# A minibinder on a helix-turn-helix domain: reading the interface one mutation at a time

Target, a helix-turn-helix domain-containing protein from Actinoplanes: MRGGLDTISAHEMGALMPRSRDELLAALAADEWLRAGDVATVLDVSRSTASRLFDSGELAYRYRPGGKQRTADPADVRRLLEASERTHRGEAPQD

Starting design, a 65-residue minibinder: PPSPEEEALLAQLPTPEDREIAAEFLEEYLRQAAGRDPADVRYNFLENFVDNVELFRRVYRRLRA

Modelled complex:
Amino acid sequence: MRGGLDTISAHEMGALMPRSRDELLAALAADEWLRAGDVATVLDVSRSTASRLFDSGELAYRYRPGGKQRTADPADVRRLLEASERTHRGEAPQD
Amino acid sequence: PPSPEEEALLAQLPTPEDREIAAEFLEEYLRQAAGRDPADVRYNFLENFVDNVELFRRVYRRLRA
Repeated sequence: MRGGLDTISAHEMGALMPRSRDELLAALAADEWLRAGDVATVLDVSRSTASRLFDSGELAYRYRPGGKQRTADPADVRRLLEASERTHRGEAPQD
Repeated sequence: PPSPEEEALLAQLPTPEDREIAAEFLEEYLRQAAGRDPADVRYNFLENFVDNVELFRRVYRRLRA
């Protein structure tokens, strides 16, 4: 069988697909702790950059129950997102 | 071939059949995600798959019925 994904309900499809940036921004506003791939999507950075943010401590994190994946504190993700937006408005990063 | 990080995610799967299920859905997802870095797309998909294995199993069985 091939191409069977087209018979999936909208609810099932949402759970099967990684969420869009807009969906993730809504989840962040609802204080959801996001996985590394979701953080990368929200911040528009590579997955490796997102991993470094966890490793450096710039993102506090916890593991989800039953999972092995780190999830980022939404306050930290929002802080980084806001900082990125301010930088684009007025000033190139400097040493 | 899967990166070390992808292998670590796959190693969390309860059964070998789950890897085959993941591969089937990932193949389709990669076709639909044109324009994005395939490595990031694969990782993001597999991260989501591991958290939702039972749902993927149910859908997979239904499609094979």

## The site and the starting interface

Helix-turn-helix domains are best known as DNA-binding folds. The patch used here combines two kinds of surface. One is largely nonpolar, built from the target's Leu5, Ile8, Met13, Leu16, Met17 and Pro18. The other is more polar and includes the target's Arg35, Ala36, Gly37, Asp38, Thr41 and Arg47, with Arg2 and Glu12 adding charge elsewhere.

The binder is helical, and its helices 2 and 3 make most of the contacts. In the starting model, binder Phe25, Leu55, Phe56 and Val59 all touch the target's Leu16, while binder Tyr29 covers Met17 and Pro18. Binder Glu47 and Asp51 form salt bridges with the target's Arg35, and the side chain of binder Asn48 hydrogen-bonds to the backbone of Leu16. Binder Glu5 pairs with the target's Arg47, and binder Arg62 with Glu12.

Every structure here is a model, and every effect on binding comes from a computed interface score, not from an experiment. Each trial is compared with the baseline, meaning the best design so far.

## Helix 3 opposite Arg35 and Leu16

Trial 1 combines three helix 3 mutations: Asn44Leu, Glu47Ala and Leu63Val. The triple mutant underperforms in silico, and the baseline stays as it is. Before the change, Asn44 touches the target's Pro18 and Gly37, Glu47 forms a salt bridge with Arg35 and hydrogen-bonds to the backbone of Ala36 and Gly37, and Leu63 makes only light contact with Gly4, Leu5 and Thr7. The model cannot place the mutant reliably, so there are no new contacts to compare. Losing the negative charge opposite Arg35 may contribute, but three changes made together cannot be separated.

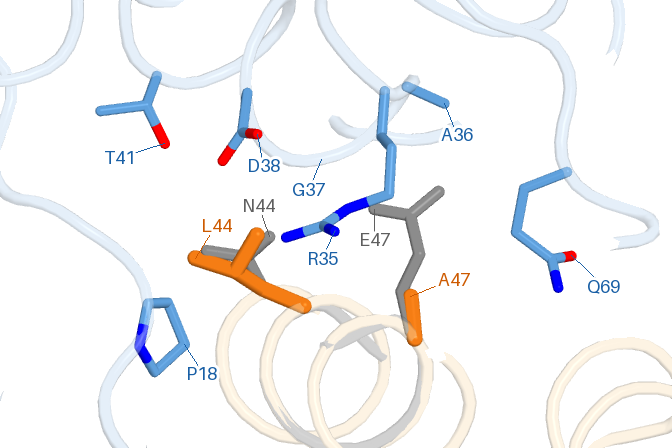
Asn44Leu and Glu47Ala laid onto the earlier design's pose, with the old side chains in gray, the new ones in orange and the target's residues, including Pro18, Arg35 and Gly37, in blue. The close-ups each come from a single predicted structure, whose polar contacts are dashed; the description keeps to bonds found in a majority of the models.

Trial 2 makes a single mutation in the middle of helix 3, Leu55Arg. It outperforms the baseline in silico and is carried forward. Leu55 rests against the target's Leu16, a purely nonpolar contact. Arg55 keeps that contact, and its side chain adds a hydrogen bond to the backbone of the target's Ala15. A plausible reading is that arginine is long enough to cover Leu16 and still offer a polar group to the backbone nearby.

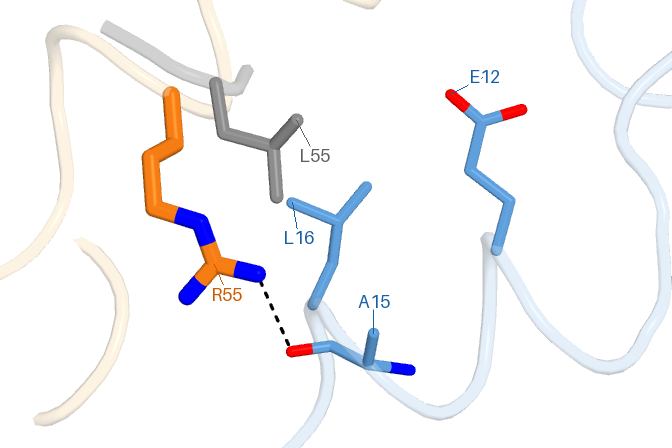
Leu55Arg, shown with the target's Glu12, Ala15 and Leu16.

Trial 3 returns to position 47 with Glu47Gln alone. The mutant is less likely to bind, by the model, and the baseline is kept. Glu47 touches the target's Arg35 and Ala36, forms a salt bridge with Arg35 and hydrogen-bonds to the backbone of Gly37. Glutamine is nearly the same size but carries no charge, so it cannot form that salt bridge, which probably accounts for at least part of the loss. The mutant's own pose is too uncertain to show what else changes.

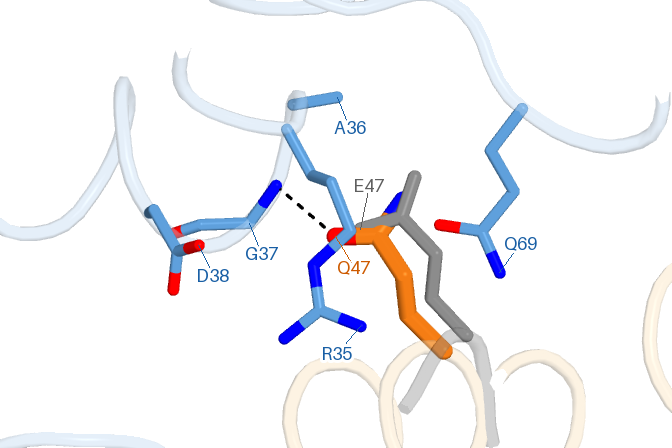
Glu47Gln, shown with the target's Arg35, Ala36, Gly37, Asp38 and Gln69.

Trial 4 tests a nonpolar side chain at the same place, Glu47Leu. It is predicted to be strongly damaging, and the baseline does not change. The contacts at stake are those of trial 3, and again the model gives no dependable placement for the mutant. Leucine can neither pair with Arg35 nor hydrogen-bond through its side chain, so it likely leaves the polar groups here without a partner.

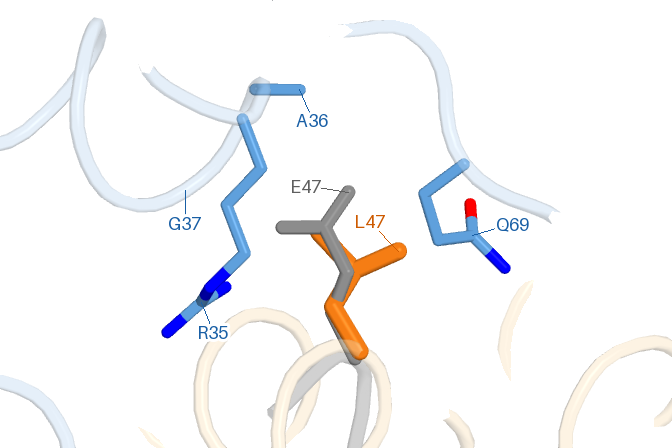
Glu47Leu laid onto the earlier design's pose, shown with the target's Arg35, Ala36, Gly37 and Gln69.

## Helix 3 beside Met17 and Pro18

Trial 5 is Asn48His, one helical turn beyond Glu47. The mutation is predicted to be advantageous and joins the baseline. Asn48 hydrogen-bonds through its side chain to the backbone of the target's Leu16 and touches Pro18. His48 keeps both interactions and also reaches Met17. Nearby, binder Glu28 gains contact with Met17 and binder Phe45 with Pro18, while Asn44 lets go of Pro18. The likely advantage of histidine is that it remains polar enough for the hydrogen bond while its larger aromatic ring covers more nonpolar surface.

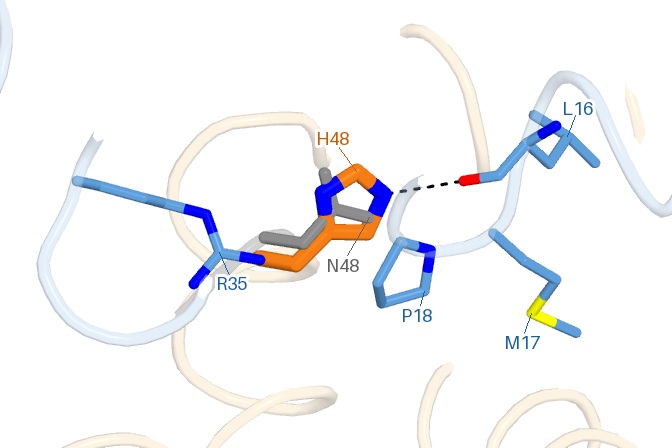
Asn48His, shown with the target's Leu16, Met17, Pro18 and Arg35.

## The end of helix 3, near Gly4 and Ile8

Trial 6 makes Leu63Val on its own, close to the binder's C-terminus. The modelled interaction gets stronger, and Val63 is carried forward. Leu63 touches the target's Gly4, Leu5 and Ile8; Val63 keeps Gly4 and Ile8 but gives up Leu5. In exchange, binder Phe25 and Val59 both come into contact with Ile8. Perhaps the smaller side chain lets its neighbors settle more closely around Ile8, though the contacts only suggest this.

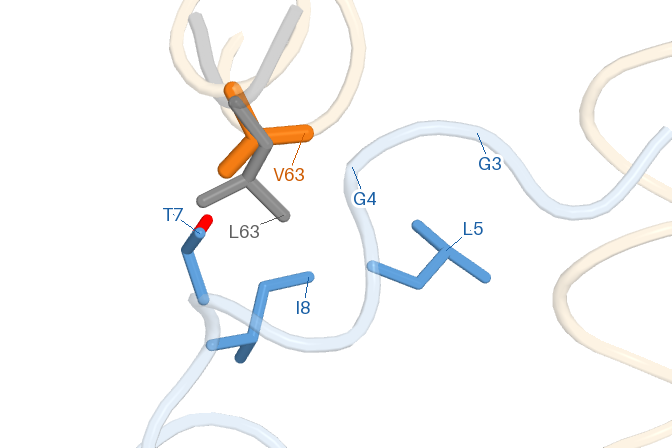
Leu63Val, shown with the target's Gly3, Gly4, Leu5, Thr7 and Ile8.

## Positions 28 and 44, on either side of Met17 and Pro18

Trial 7 brings together Glu28Ile on helix 2, Asn44Leu on helix 3 and Ala65Ser at the C-terminus. The combination outperforms the baseline by the computed score, and all three mutations are kept. Glu28 lies against the target's Met13 and Met17; Ile28 holds both and adds Leu5. Asn44 hydrogen-bonds to Arg35 through both its backbone and its side chain and touches Gly37, whereas Leu44 gives up those hydrogen bonds and covers Pro18 and Gly37. Position 65 has no steady contact with the target before or after. Elsewhere, binder Asp51 gains a salt bridge with Arg35, and Val63 regains Leu5. Nonpolar side chains plausibly suit the methionines and the proline better than a charged or polar one, but the trial does not show how much each mutation contributes.

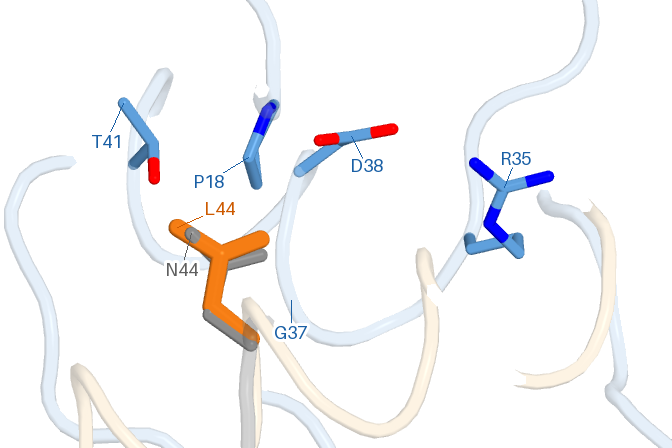
Asn44Leu, shown with the target's Pro18, Arg35, Gly37, Asp38 and Thr41.

## The aromatic side chains of helix 2

Trial 8 replaces a helix 2 aromatic with a smaller aliphatic residue, Tyr29Ile. The mutant underperforms in silico and is set aside. Tyr29 spans the target's Met17 and Pro18, while Ile29 reaches only Met17. The neighbors shift too: binder Ile28 loses Met17, Phe45 loses Pro18, and Glu47 comes close to the target's Asp38, which carries the same negative charge. The simplest inference is that isoleucine is too small to cover what tyrosine covers.

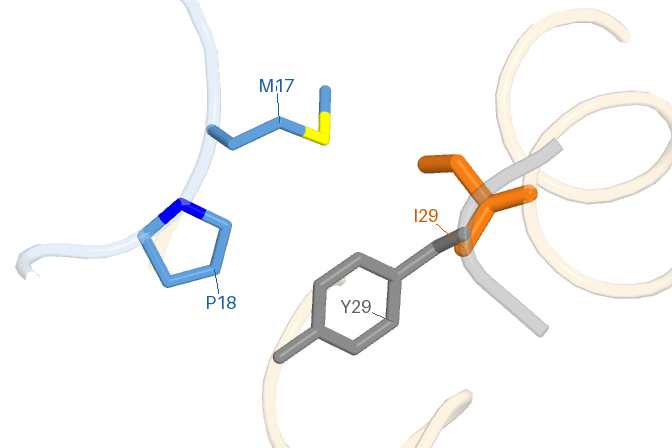
Tyr29Ile, shown with the target's Met17 and Pro18.

Trial 9 changes three helix 2 positions at once: Phe25Tyr, Glu27Ala and Tyr29Gln. By the model, this design is much less likely to bind, and the baseline holds. Phe25 touches the target's Leu5, Ile8, Met13 and Leu16; Tyr25 loses Ile8 and picks up Met17. Ala27 cannot form the salt bridge that Glu27 makes with Arg2. Gln29 only grazes Met17, where Tyr29 covers both Met17 and Pro18. Putting polar groups against a nonpolar surface probably hurts, but the trial does not reveal which mutation costs most.

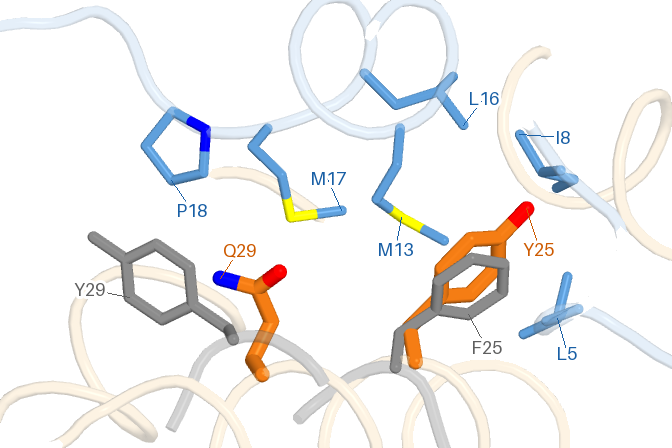
Phe25Tyr and Tyr29Gln, shown with the target's Leu5, Ile8, Met13, Leu16, Met17 and Pro18.

## Glu47 and the loop before helix 3

Trial 10 repeats Glu47Gln, now in a baseline that also carries the mutations from trials 5 to 7. It is predicted to be badly damaging and is not adopted. This time the mutant can be placed. Glu47 touches the target's Arg35 and Gln69 and hydrogen-bonds to the backbone of Gly37, while Gln47 retains only the contact with Arg35. Without the negative charge, that remaining contact is probably worth less.

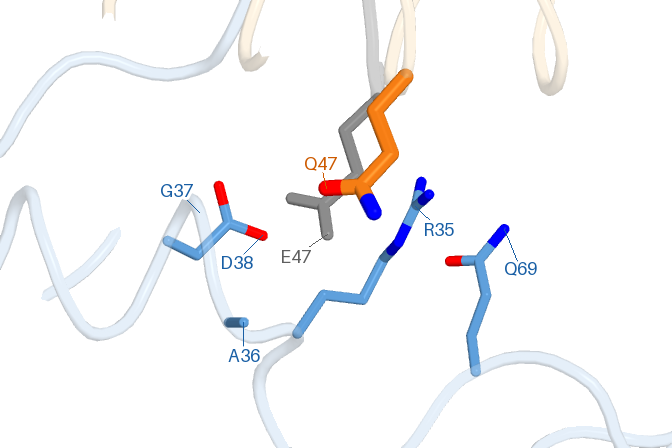
Glu47Gln in the newer baseline, shown with the target's Arg35, Ala36, Gly37, Asp38 and Gln69.

Trial 11 joins Ser3Met near the N-terminus, Arg36Lys in the loop before helix 3, and Val53Ile on helix 3. The modelled interaction gets weaker, so the baseline remains. Positions 3 and 53 have no steady target contact in either design. Arg36 hydrogen-bonds to the target's Thr41, and Lys36 does not. Glu47 also loses Gln69 while its backbone gains a hydrogen bond to Arg35. These modest shifts do not clearly explain the result, and the trial cannot assign it to one mutation.

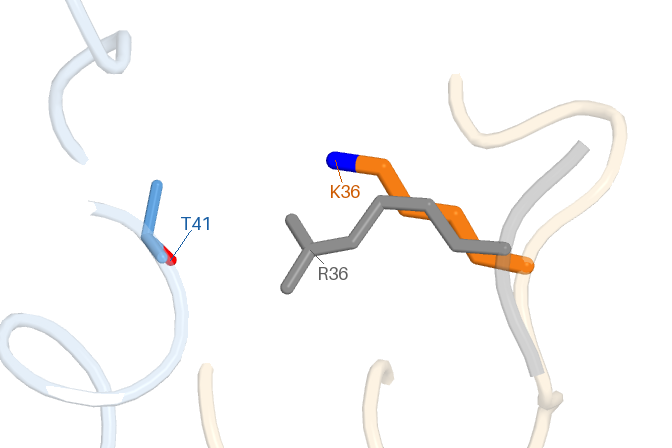
Arg36Lys, shown with the target's Thr41.

## Nonpolar contacts across helices 2 and 3

Trial 12 makes Glu20Asp on helix 2 together with Phe45Leu and Val63Ala on helix 3. The triple mutant falls far below the baseline in silico, and none of it is kept. Position 20 has no steady target contact. Phe45 touches the target's Met17 and Pro18, but Leu45 holds only Pro18. Val63 touches Gly4, Leu5 and Ile8, but Ala63 keeps only Ile8. Binder Ile28 also loses Met17, and Tyr29 exchanges Pro18 for Met13. Two smaller side chains probably leave nonpolar target surface uncovered, though their separate costs are unknown.

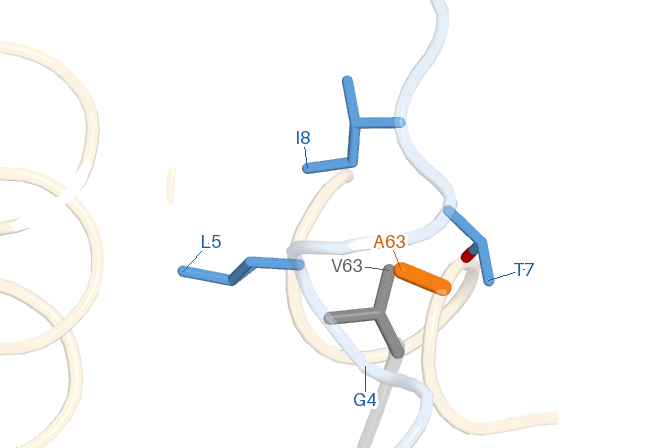
Val63Ala, shown with the target's Gly4, Leu5, Thr7 and Ile8.

Trial 13 combines Phe25Gly and Tyr29Met on helix 2 with Arg55Phe on helix 3. It is predicted to be severely damaging, and the baseline is retained. Phe25 has four nonpolar partners on the target, whereas Gly25 only skims Leu5 and Met17. Met29 still reaches Met17 and Pro18. Phe55 touches Ala15 and Leu16 but gives up the hydrogen bond that Arg55 makes to the backbone of Ala15. Glycine has no side chain to fill the space left by phenylalanine, so Phe25Gly is a likely contributor, though not an isolated one.

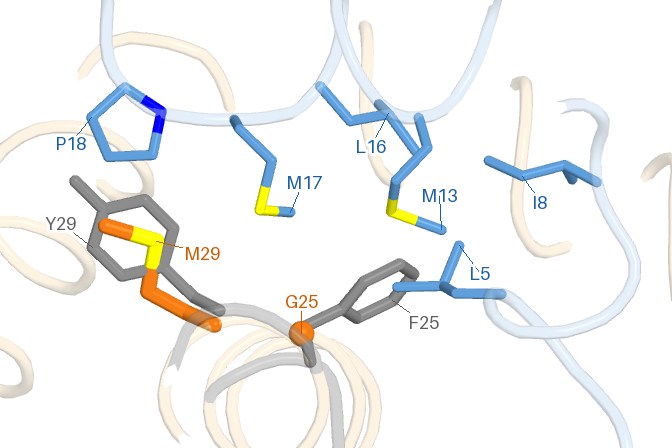
Phe25Gly and Tyr29Met, shown with the target's Leu5, Ile8, Met13, Leu16, Met17 and Pro18.

## Charged positions around Arg2 and Thr41

Trial 14 reverses a charge on helix 2 with Glu24Arg. The mutation is predicted to be tolerated: the score is about level with the baseline, which stays in place. Glu24 makes only slight contact with the target's Arg2 and Leu5, and Arg24 lies against Leu5. With so little interaction there to begin with, even a change of charge seems to matter little.

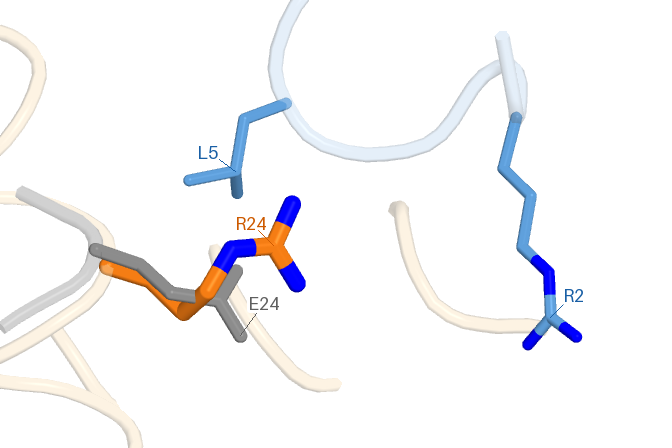
Glu24Arg, shown with the target's Arg2 and Leu5.

Trial 15 tests Arg36Lys by itself. The model sees essentially no difference, and the baseline is unchanged. The hydrogen bond from Arg36 to the target's Thr41 disappears, and Glu47 loses Gln69. Meanwhile, the side chain of binder Arg64 gains a hydrogen bond to the backbone of Gly3, which may offset part of the loss. Lysine also preserves the positive charge.

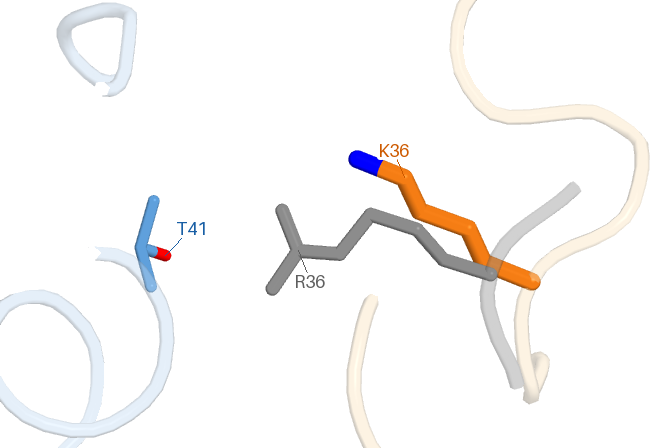
Arg36Lys as a single mutation, shown with the target's Thr41.

## The ring of Phe56 against Leu16

Trial 16 enlarges an aromatic side chain on helix 3, Phe56Trp. It underperforms by a wide margin in silico and is dropped. Phe56 rests on the target's Leu16; Trp56 does too, and adds Met17. However, binder Phe25 loses its contact with Leu16, and Glu47 loses Gln69. The bulkier ring perhaps displaces its neighbors, so that one added contact does not make up for the disturbance.

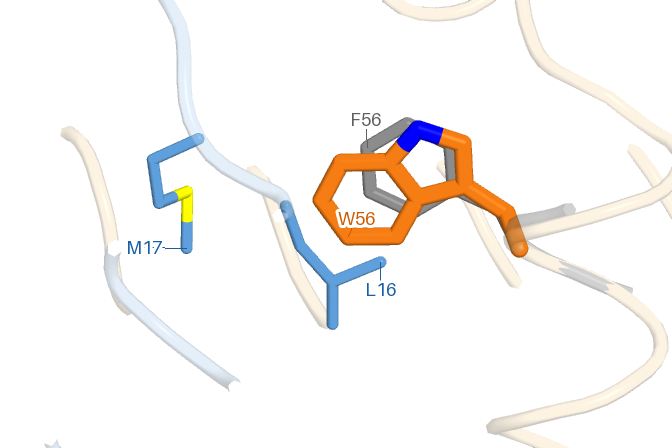
Phe56Trp, shown with the target's Leu16 and Met17.

## Helix 2 beside Arg2 and Met13

Trial 17 is Glu27Lys, another charge reversal. The result is roughly equal to the baseline, so the mutation is tolerated by the model but not carried forward. Glu27 forms a salt bridge with the target's Arg2, while Lys27 makes no steady contact. Like charges would not be expected to attract, yet the score hardly responds, which suggests that this salt bridge contributes little in the model.

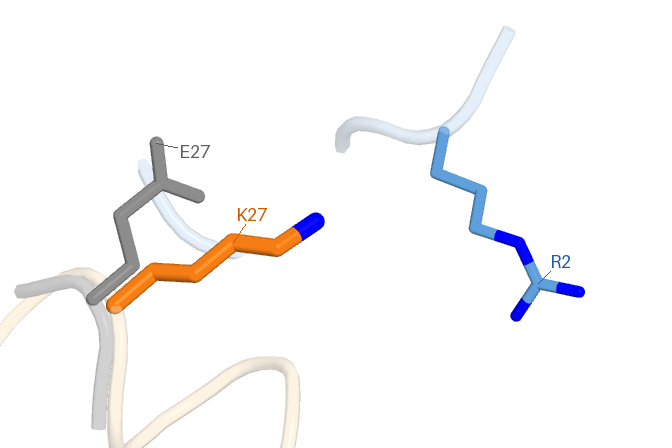
Glu27Lys, shown with the target's Arg2.

Trial 18 places a large aromatic on helix 2, Gln32Trp. The mutant is less likely to bind, by the model, and the baseline stands. Gln32 has only faint contact with the target's Met13 and Met17, whereas Trp32 lies firmly against both and adds Gly14. On contacts alone this looks like an improvement, and nothing in them explains the poorer score.

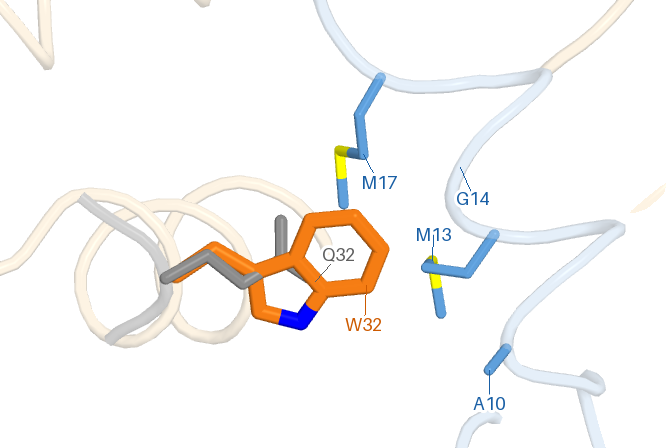
Gln32Trp, shown with the target's Ala10, Met13, Gly14 and Met17.

## Positions 12, 45 and 50 together

Trial 19 joins Gln12Trp on helix 1 with Phe45Val and Val50Asn on helix 3. The modelled interaction becomes much weaker, and the baseline is kept. Trp12 lies against the target's Lys68, just as Gln12 does, and position 50 only grazes Gln69 in either form. Phe45 covers Met17 and Pro18, but Val45 makes no more than light contact with Pro18. Binder Ile28 also loses Met17, and Val63 loses Leu5. The smaller side chain at position 45 is a reasonable suspect, but the trial does not isolate it.

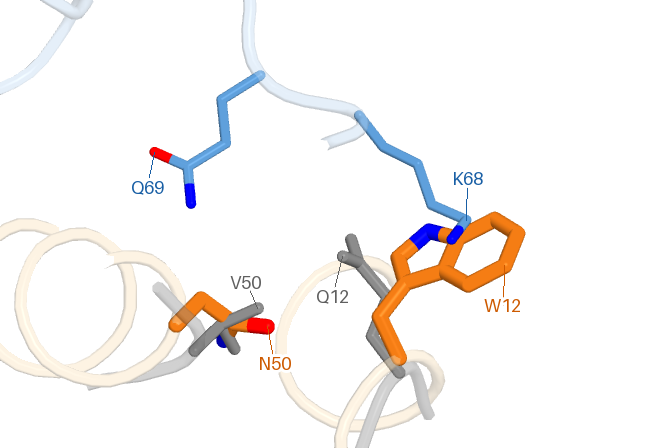
Gln12Trp and Val50Asn, shown with the target's Lys68 and Gln69.

## The overall best design

The best design by the model is the one reached in trial 7. It differs from the start by Glu28Ile, Asn44Leu, Asn48His, Leu55Arg, Leu63Val and Ala65Ser, and it is predicted to be far better than the starting design.

Final design: PPSPEEEALLAQLPTPEDREIAAEFLEIYLRQAAGRDPADVRYLFLEHFVDNVERFRRVYRRVRS

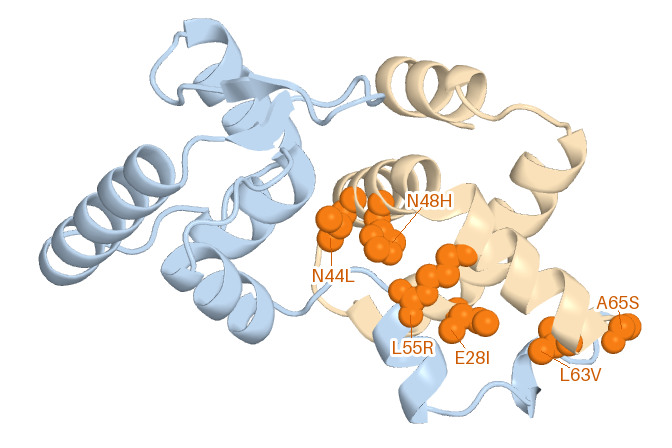
The whole final complex, with the target in pale blue, the binder in pale orange and the side chains that differ from the start as orange spheres.

## What this target wants from a binder

The predictions favor a negative charge at binder position 47, opposite the target's Arg35 and Gly37. This is the best-supported lesson: glutamine fails there twice as a single mutation and leucine fails badly, while alanine appears only in a losing combination. Asp51, which pairs with the same arginine, is never tested.

Against the target's Leu5, Ile8, Met13, Leu16, Met17 and Pro18, the predictions favor nonpolar side chains of the right size. Tyr29 is better than isoleucine in a direct test, and Phe56 is much better than tryptophan. Phe25 and Phe45 look important too, but their replacements are tested only in combinations. At position 63, valine improves on leucine, while alanine appears only in a losing group. Ile28 and Leu44 arrive together in a winning design, so their individual value remains open.

Some positions reward a side chain that does two jobs. Arg55 and His48 each touch nonpolar surface while hydrogen-bonding to the target's backbone, at Ala15 and Leu16 respectively, and each is favored as a single mutation.

Charge matters less at positions 24 and 27, near Arg2, where reversals are tolerated, and Arg36 can become lysine at no clear cost. What to avoid, on these predictions, is removing the acid at position 47, shrinking Tyr29, or adding bulk at positions 56 and 32. The last two also carry a general caution: a mutation can gain contacts and still score worse.